Shaping a nanobody against an archaeal UPF0179 protein

An arginine, long, flexible and positively charged, sits on a loop of the target, the UPF0179 protein DRN99_00975 from a Thermoproteota archaeon. The site around it mixes greasy side chains with further charges. All structures here are computed, and every change in binding is predicted rather than measured.

Target sequence: MGKVTLIGKLQARVGWEFIFLGEATACKRCRLRAVCVESLQPERRYTIKNVKRRVFKCQLHGEVVAVEVEPSPLEVAMESRSVHEGAVTQFIEQNCGIACWNKSLCKPVGLPSGTKVKVESDLGEIDCPLGRNLRKCRVIPL

Starting nanobody: QVQLQESGGGLVQAGGSLRLSCAASGSIDSLDIMGWYRQAPGKQREFVAISLGDIPFYAGSVKGRFTISRDNAKNTVYLQMNSLEPEDTAVYYCNVGEGYRDYWGQGTQVTVSA

Computed backbone of the complex, before any changes:
């Protein structure tokens, strides 16, 4: 059972992902604000699971529809000592300060540091240029 | 023009229940969005519950205790309030709308005594 929000009608497709950026300034006094923003957390990635048929008016987007969403699973880098398949833990991003081919795993877009995640799978060792003991994991944000 | 008639407010002891009703009448084509807001003395009006078509949404402070429902044939929205606490004391306002137009009721007082 997922969370519900409103998104632009043209972008409301089952299986599509988006990053929720928070409320726009135009939404501050909108009576639908709670539906749009209170179920979601800013800077988190969501997958559309169901699209409702009813269209509503929105001053920012013109036409919106209700969608059911779930937090998107992500592949991330985790310290090996924190990896226990099936466990709930906090995702802590890796901050090393160098440009590196693992950036999207260490600092994933759509999963803020401190977010609770369920570790679904340990996908193996990451080749870290600084020699850190990191695992690539598929996680389900909570 | 849409007129709203709210009812069901009153005084109740903590732990009790009330059911609010808001009937919409007038020049109504279709009411897609119906909801409840509340305002306690000295505070800003806050969201309580909204029915977006058939999909309910609740403020965290009332989830599990309050249930929004609607009767589309009567253009009426209800708020069943269970396990009431003194902190629920407020004027409760009905809000309904279609498109960019929305309408507010005059409010009904709910007072929950300890």
């Amino acid at each position: 059972m997922g969370k519900v929000t409103l998104i632009g009608k043209l972008q409301a497709r089952v299986g599509w992902e988006f990053i929720f950026l928070g409320e726009a300034t135009a939404c501050k006094r909108c009576r639908l604000r709670a539906v749009c923003v209170e179920s979601l957390q800013p800077e988190r990635r969501y997958t559309i699971k169901n699209v409702k048929r009813r269209v509503f008016k929105c001053q920012l987007h013109g036409e919106v529809v209700a969608v059911e969403v779930e937090p998107s699973p992500l592949e991330v880098a985790m310290e090996s000592r924190s990896v226990h398949e099936g466990a709930v833990t906090q995702f802590i991003e890796q901050n090393c300060g160098i440009a590196c081919w693992n950036k999207s795993l260490c600092k994933p877009v759509g999963l803020p540091s401190g977010t609770k995640v369920k570790v679904e799978s340990d996908l193996g060792e990451i080749d870290c240029p600084l020699g850190r003991n990191l695992r690539k994991c598929r996680v389900i944000p909570l | 023009q849409v007129q709203l008639q709210e009812s069901g407010g009153g005084l109740v002891q903590a732990g009790g229940s009330l059911r609010l009703s808001c009937a919409a009448s007038g020049s109504i084509d279709s009411l897609d969005i119906m909801g409840w807001y509340r305002q306690a003395p000295g505070k800003q009006r806050e969201f309580v519950a909204i029915s977006l078509g058939d999909i309910p949404f609740y403020a965290g402070s009332v989830k599990g205790r309050f249930t929004i429902s609607r009767d589309n044939a009567k253009n009426t929205v209800y708020l069943q309030m269970n396990s009431l606490e003194p902190e629920d004391t407020a004027v409760y306002y009905c809000n309904v709308g279609e498109g960019y137009r929305d309408y507010w009721g005059q409010g009904t007082q709910v007072t929950v005594s300890a």

Numbering is sequential along each chain, not by an antibody scheme. Substitutions are always in the binder, whose antigen-binding loops are CDR1, CDR2 and CDR3. Each variant is built on and compared with the running best, initially the starting nanobody.

1. What does R101E in CDR3 do? The variant is level by the score and is not kept. The arginine only grazed target R31, which may be why reversing its charge matters little, though the variant cannot be placed with confidence.

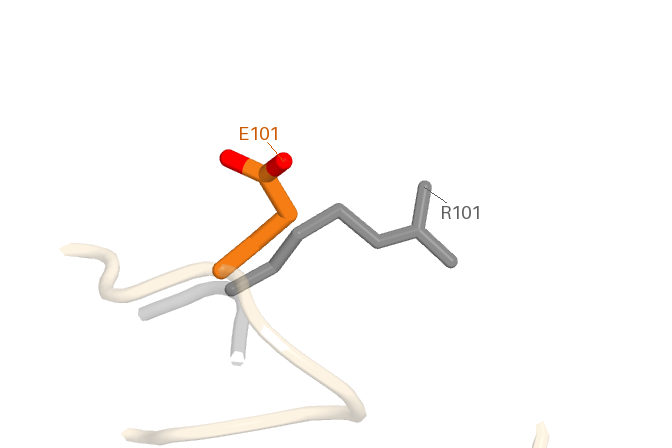
R101E on the earlier pose, with the old side chain gray, the new one orange, and no target residue (otherwise blue) close enough to draw. These views use one predicted model apiece and draw its polar contacts as dashes; the discussion ignores those that don't recur across predictions.

2. How does D32Y in CDR1 fare? It is inferior by the score. The aspartate lay against target R54 and F56, forming a salt bridge with the arginine. Tyrosine cannot supply that negative charge, a plausible cost, but its pose is uncertain.

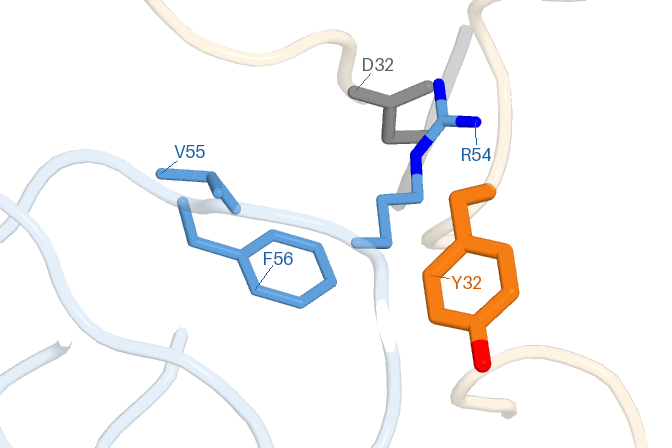
D32Y with target R54, V55 and F56.

3. What about S30T+D32R+I33N+D102F, spanning CDR1 and CDR3? By the score it is inferior, and no reliable pose emerges. Binder S30 hydrogen-bonded to target R54, while binder I33 touched target R31, L32 and F56. The variant also removes two acids that sat beside target arginines, so several explanations compete.

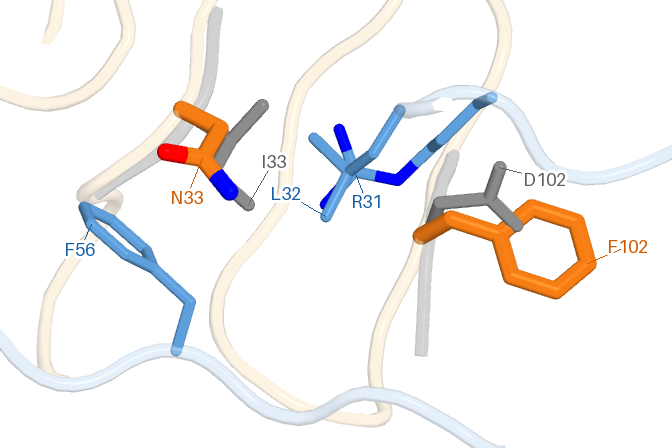
I33N and D102F on the earlier pose, with target R31, L32 and F56.

4. Where does I55R+F57I+G97D+D102K, in CDR2 and CDR3, land? This variant is inferior by the score, its placement unresolved. Binder I55 rested on target K52, and binder D102 on target R31. Putting positive charges at both positions could cause repulsion, though neither substitution is tested alone.

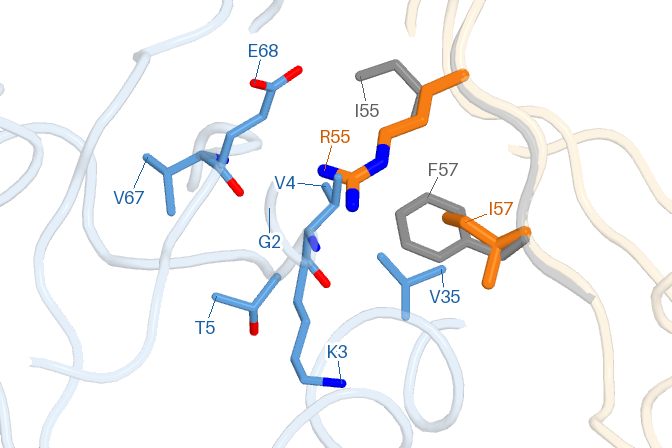
F57I and I55R on the earlier pose, with target G2, K3, V4, T5, V35, V67 and E68.

5. What comes of S30N+I55L+E98W+R101E, spread over all three loops? It is superior by the score and becomes the running best. The contacts do not explain why. Position 30 loses its hydrogen bond to target R54, position 55 trades packing on target K52 for a brush with A66, and positions 98 and 101 still only skim target R31.

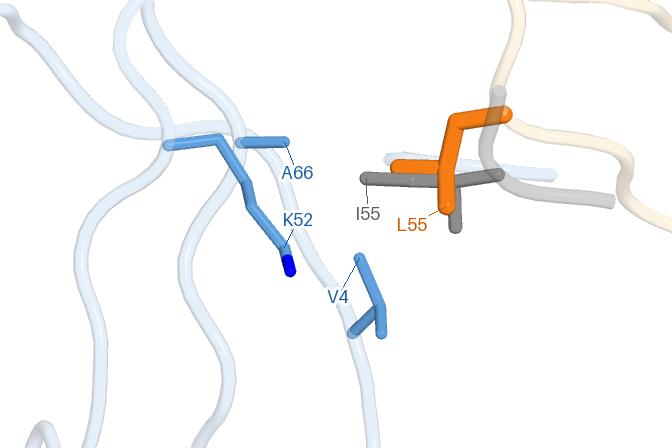
I55L with target V4, K52 and A66.

6. How does I33L+I50A+F57I+G97H compare? It is far inferior by the score, with no dependable pose. Binder F57 in CDR2 covered target V4 and V35, and binder I33 in CDR1 fitted against target R31, L32 and F56. Reshaping both hydrophobic contacts while shrinking binder I50 may spoil the fit.

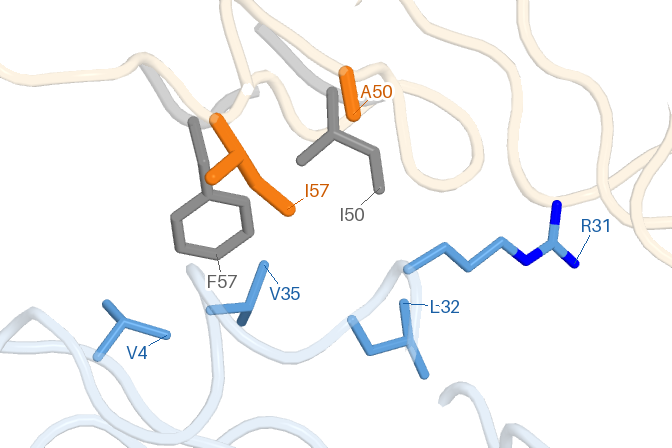
F57I and I50A on the earlier pose, with target V4, R31, L32 and V35.

7. And I33V+G99L, in CDR1 and CDR3? The pair is far inferior by the score and cannot be positioned reliably. Valine shortens a side chain that packed on the target, while leucine adds bulk where glycine passed lightly by target R31 and K57. Either could be responsible.

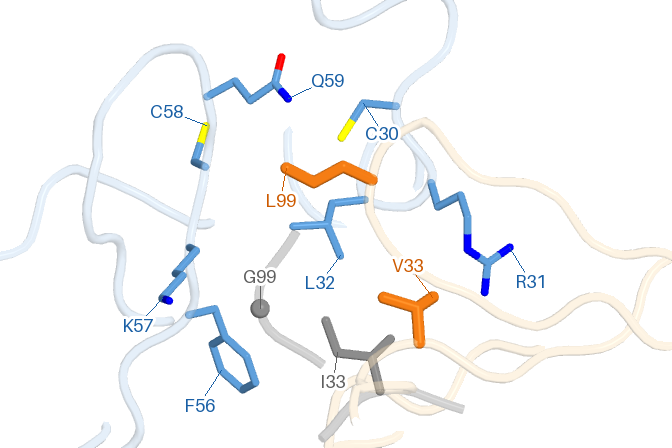
I33V and G99L with target C30, R31, L32, F56, K57, C58 and Q59.

8. What happens with I33L+V96L+Y100I+E101D? By the score this variant is far inferior, and its pose is unsettled. Three substitutions are chemically conservative, but Y100I removes a CDR3 ring that lay along target K57 and Q59. Losing that broad surface is one possible cause.

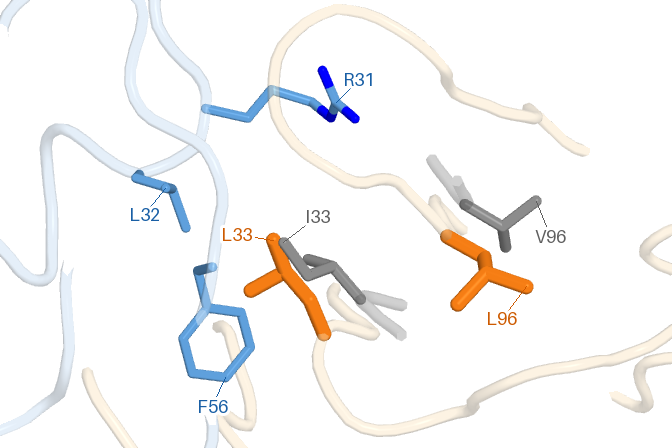
I33L and V96L with target R31, L32 and F56.

9. What is the effect of L55R+G97S+G99F+D102E, in CDR2 and CDR3? It is inferior by the score. Binder R55 hydrogen-bonds to target S39 and the G2 backbone, while binder S97 hydrogen-bonds to target R31 and binder E102 forms a salt bridge with it. However, the pose shifts, and binder I33, L52 and Y100 lose packing on target R31, F56 and Q59, respectively. The new bonds apparently do not repay those losses.

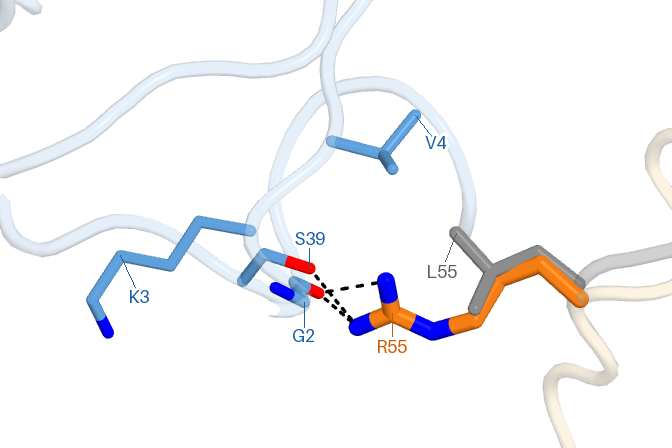
L55R, the old binder laid onto the new pose, with target G2, K3, V4 and S39.

10. How does L55Y+F57V in CDR2 turn out? Superior by the score, the pair is carried forward. Where leucine hardly reached target A66, tyrosine packs on the target's strand residues V4, K52 and A66 and hydrogen-bonds to E68. The smaller binder V57 keeps target V35 but gives up V4, and binder D32 loses its salt bridge. A ring with a polar tip seems suited to this partly greasy, partly charged patch, although the two substitutions share the credit.

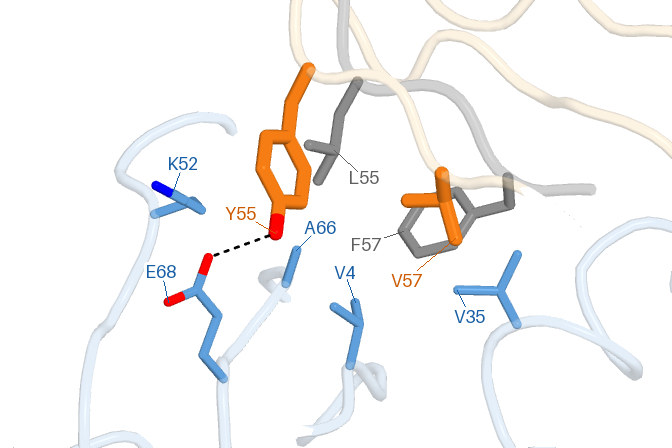
L55Y and F57V with target V4, V35, K52, A66 and E68.

11. What does G99F in CDR3 do on its own? It is far inferior by the score. Unlike glycine, the ring packs extensively, on target L6, C30, L32, F56, K57 and C58, and binder D32 and D102 gain salt bridges. These contacts do not account for the result; perhaps the loop needs glycine's flexibility, or burying a large side chain strains it.

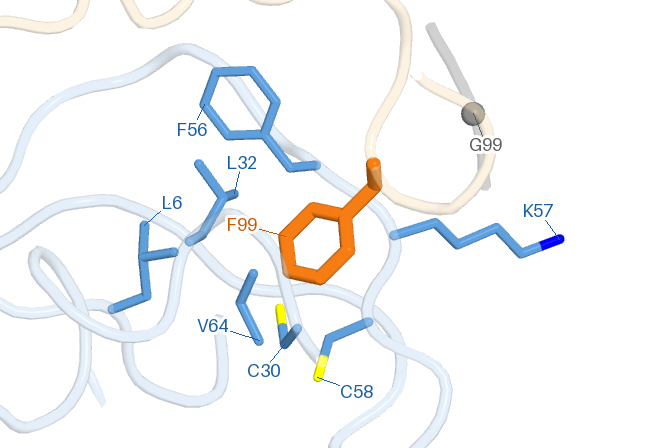
G99F, the old binder laid onto the new pose, with target L6, C30, L32, F56, K57, C58 and V64.

12. What about Y55E in CDR2? By the score, it is far inferior. Glutamate forms a salt bridge with target K52, but gives up the ring's packing and hydrogen bond and brings a negative charge close to target E68. Pairing with one charge probably cannot offset lost packing and repulsion from the other.

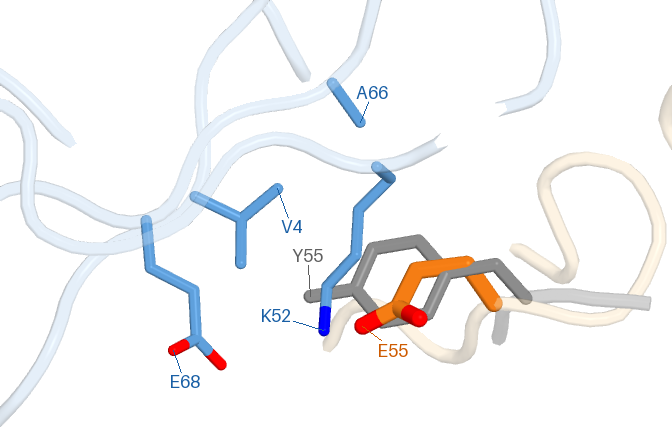
Y55E with target V4, K52, A66 and E68.

13. How does D32N in CDR1 compare? The variant is far inferior by the score, and its placement is doubtful. Binder D32 packs on target F56 in the running best, with no salt bridge. Because asparagine keeps nearly the same shape, the result suggests that the charge still matters near the target's arginines.

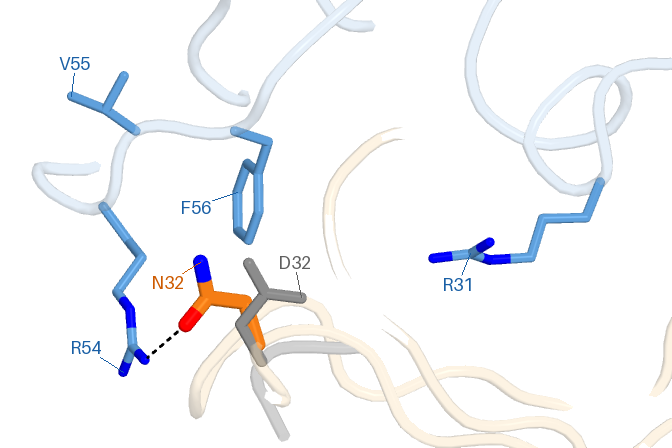
D32N with target R31, R54, V55 and F56.

14. Where does G53D+Y55L+V57F+E101S land? It is far inferior by the score. In CDR2, binder D53 gains a salt bridge with target R54, and binder F57 again covers target V4 and V35. But binder L55 merely grazes target V4, losing the tyrosine's packing and its bond to target E68. That loss is a likely contributor, though not isolated here.

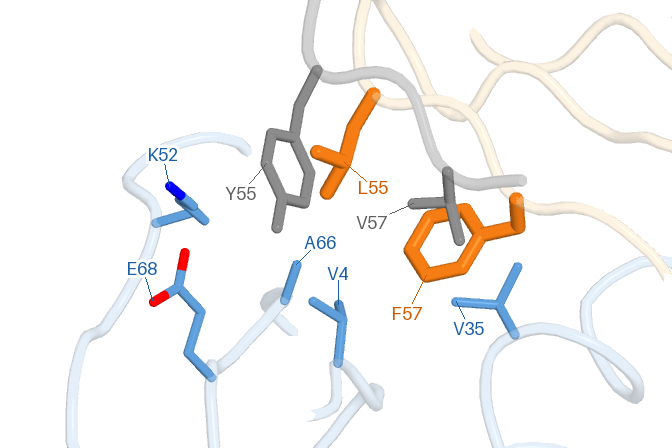
Y55L and V57F with target V4, V35, K52, A66 and E68.

15. What follows from L31T+I50L+G53V+Y55D, in CDR1 and CDR2? The variant is far inferior by the score, without a trustworthy pose. The first three positions made only glancing contact. Y55D replaces the well-packed ring with an acid, which may, like glutamate, sit badly near target E68.

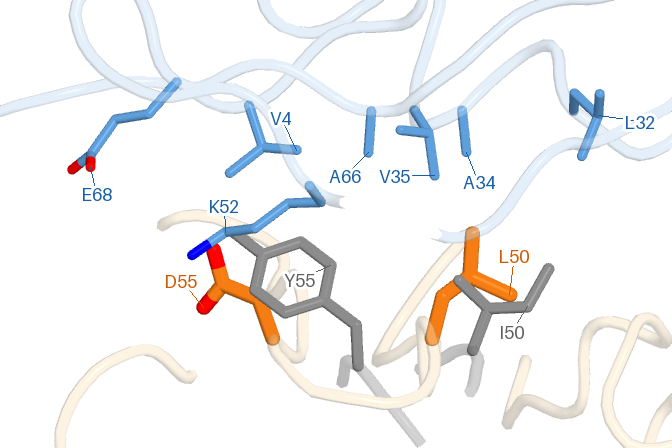
Y55D and I50L with target V4, L32, A34, V35, K52, A66 and E68.

16. How does I50M+L52S+V96L+D102Y, in CDR2 and CDR3, fare? By the score it is far inferior, and its position stays unclear. Serine offers little of the greasy surface that binder L52 set against target F56, and tyrosine removes the acid that binder D102 held against target R31. Both losses could contribute.

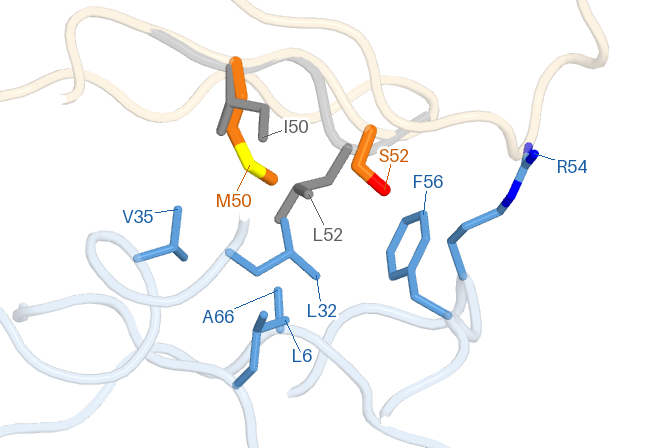
L52S and I50M on the earlier pose, with target L6, L32, V35, R54, F56 and A66.

17. What does I33S in CDR1 do? It is superior by the score and becomes the running best. Serine exchanges packing on target R31, L32 and F56 for a hydrogen bond to R31. That arginine also gains a salt bridge from binder D32, while its backbone loses a hydrogen bond from framework Y37. Binder L52 takes over target V35 from binder F47 and V57. A small hydroxyl side chain may both bond to the arginine and leave it room to reach the acid.

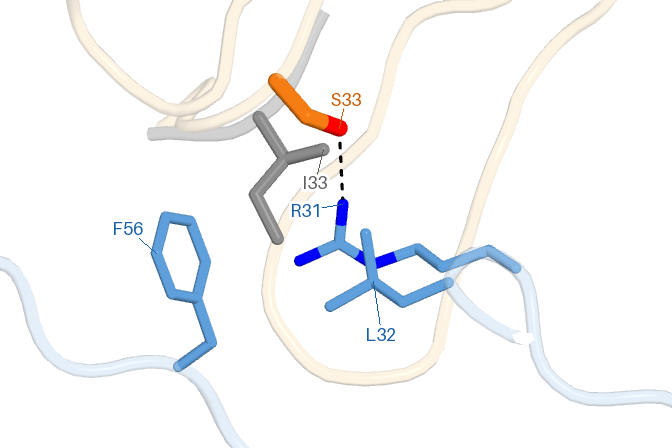
I33S with target R31, L32 and F56.

18. What comes of L52I+Y55Q+V57W+G97T? It is far inferior by the score, with no secure pose. Three CDR2 contacts change together: binder L52 on target V35 and F56, binder Y55 on the strand patch, and binder V57 on target V4. Removing the tyrosine and enlarging the valine could each disturb that fit.

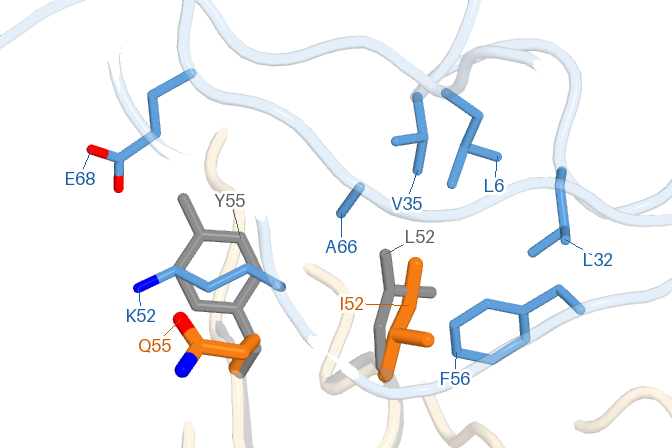
L52I and Y55Q on the earlier pose, with target L6, L32, V35, K52, F56, A66 and E68.

The overall best is variant 17, carrying S30N+I33S+I55Y+F57V+E98W+R101E. It is far superior to the start by the score, and its predicted interface is moderately confident.

Final nanobody: QVQLQESGGGLVQAGGSLRLSCAASGSIDNLDSMGWYRQAPGKQREFVAISLGDYPVYAGSVKGRFTISRDNAKNTVYLQMNSLEPEDTAVYYCNVGWGYEDYWGQGTQVTVSA

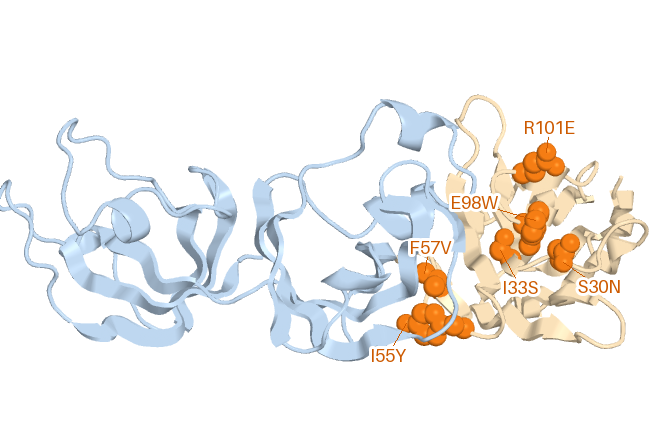
The final complex, with the target pale blue, the binder pale orange and side chains that differ from the start as orange spheres.

The predictions favor surrounding target R31 with polar partners: an acid at binder position 32, a small hydroxyl at 33, and glycine at 99, whose backbone hydrogen-bonds to the arginine. Binder D102 packs there too, though it is never changed alone.

Along the target's strands, they favor tyrosine at binder position 55, covering target V4, K52 and A66 and bonding to E68. Hydrophobic and aromatic side chains complete the modelled interface, with less direct evidence for each: binder L52 on target V35 and F56, V57 on target V4, Y100 on target K57, C58 and Q59, and framework F47 on target A34 and E38.

The predictions argue against removing the charge at binder position 32, placing an acid at 55, or adding bulk at 99, even when a substitution brings new contacts.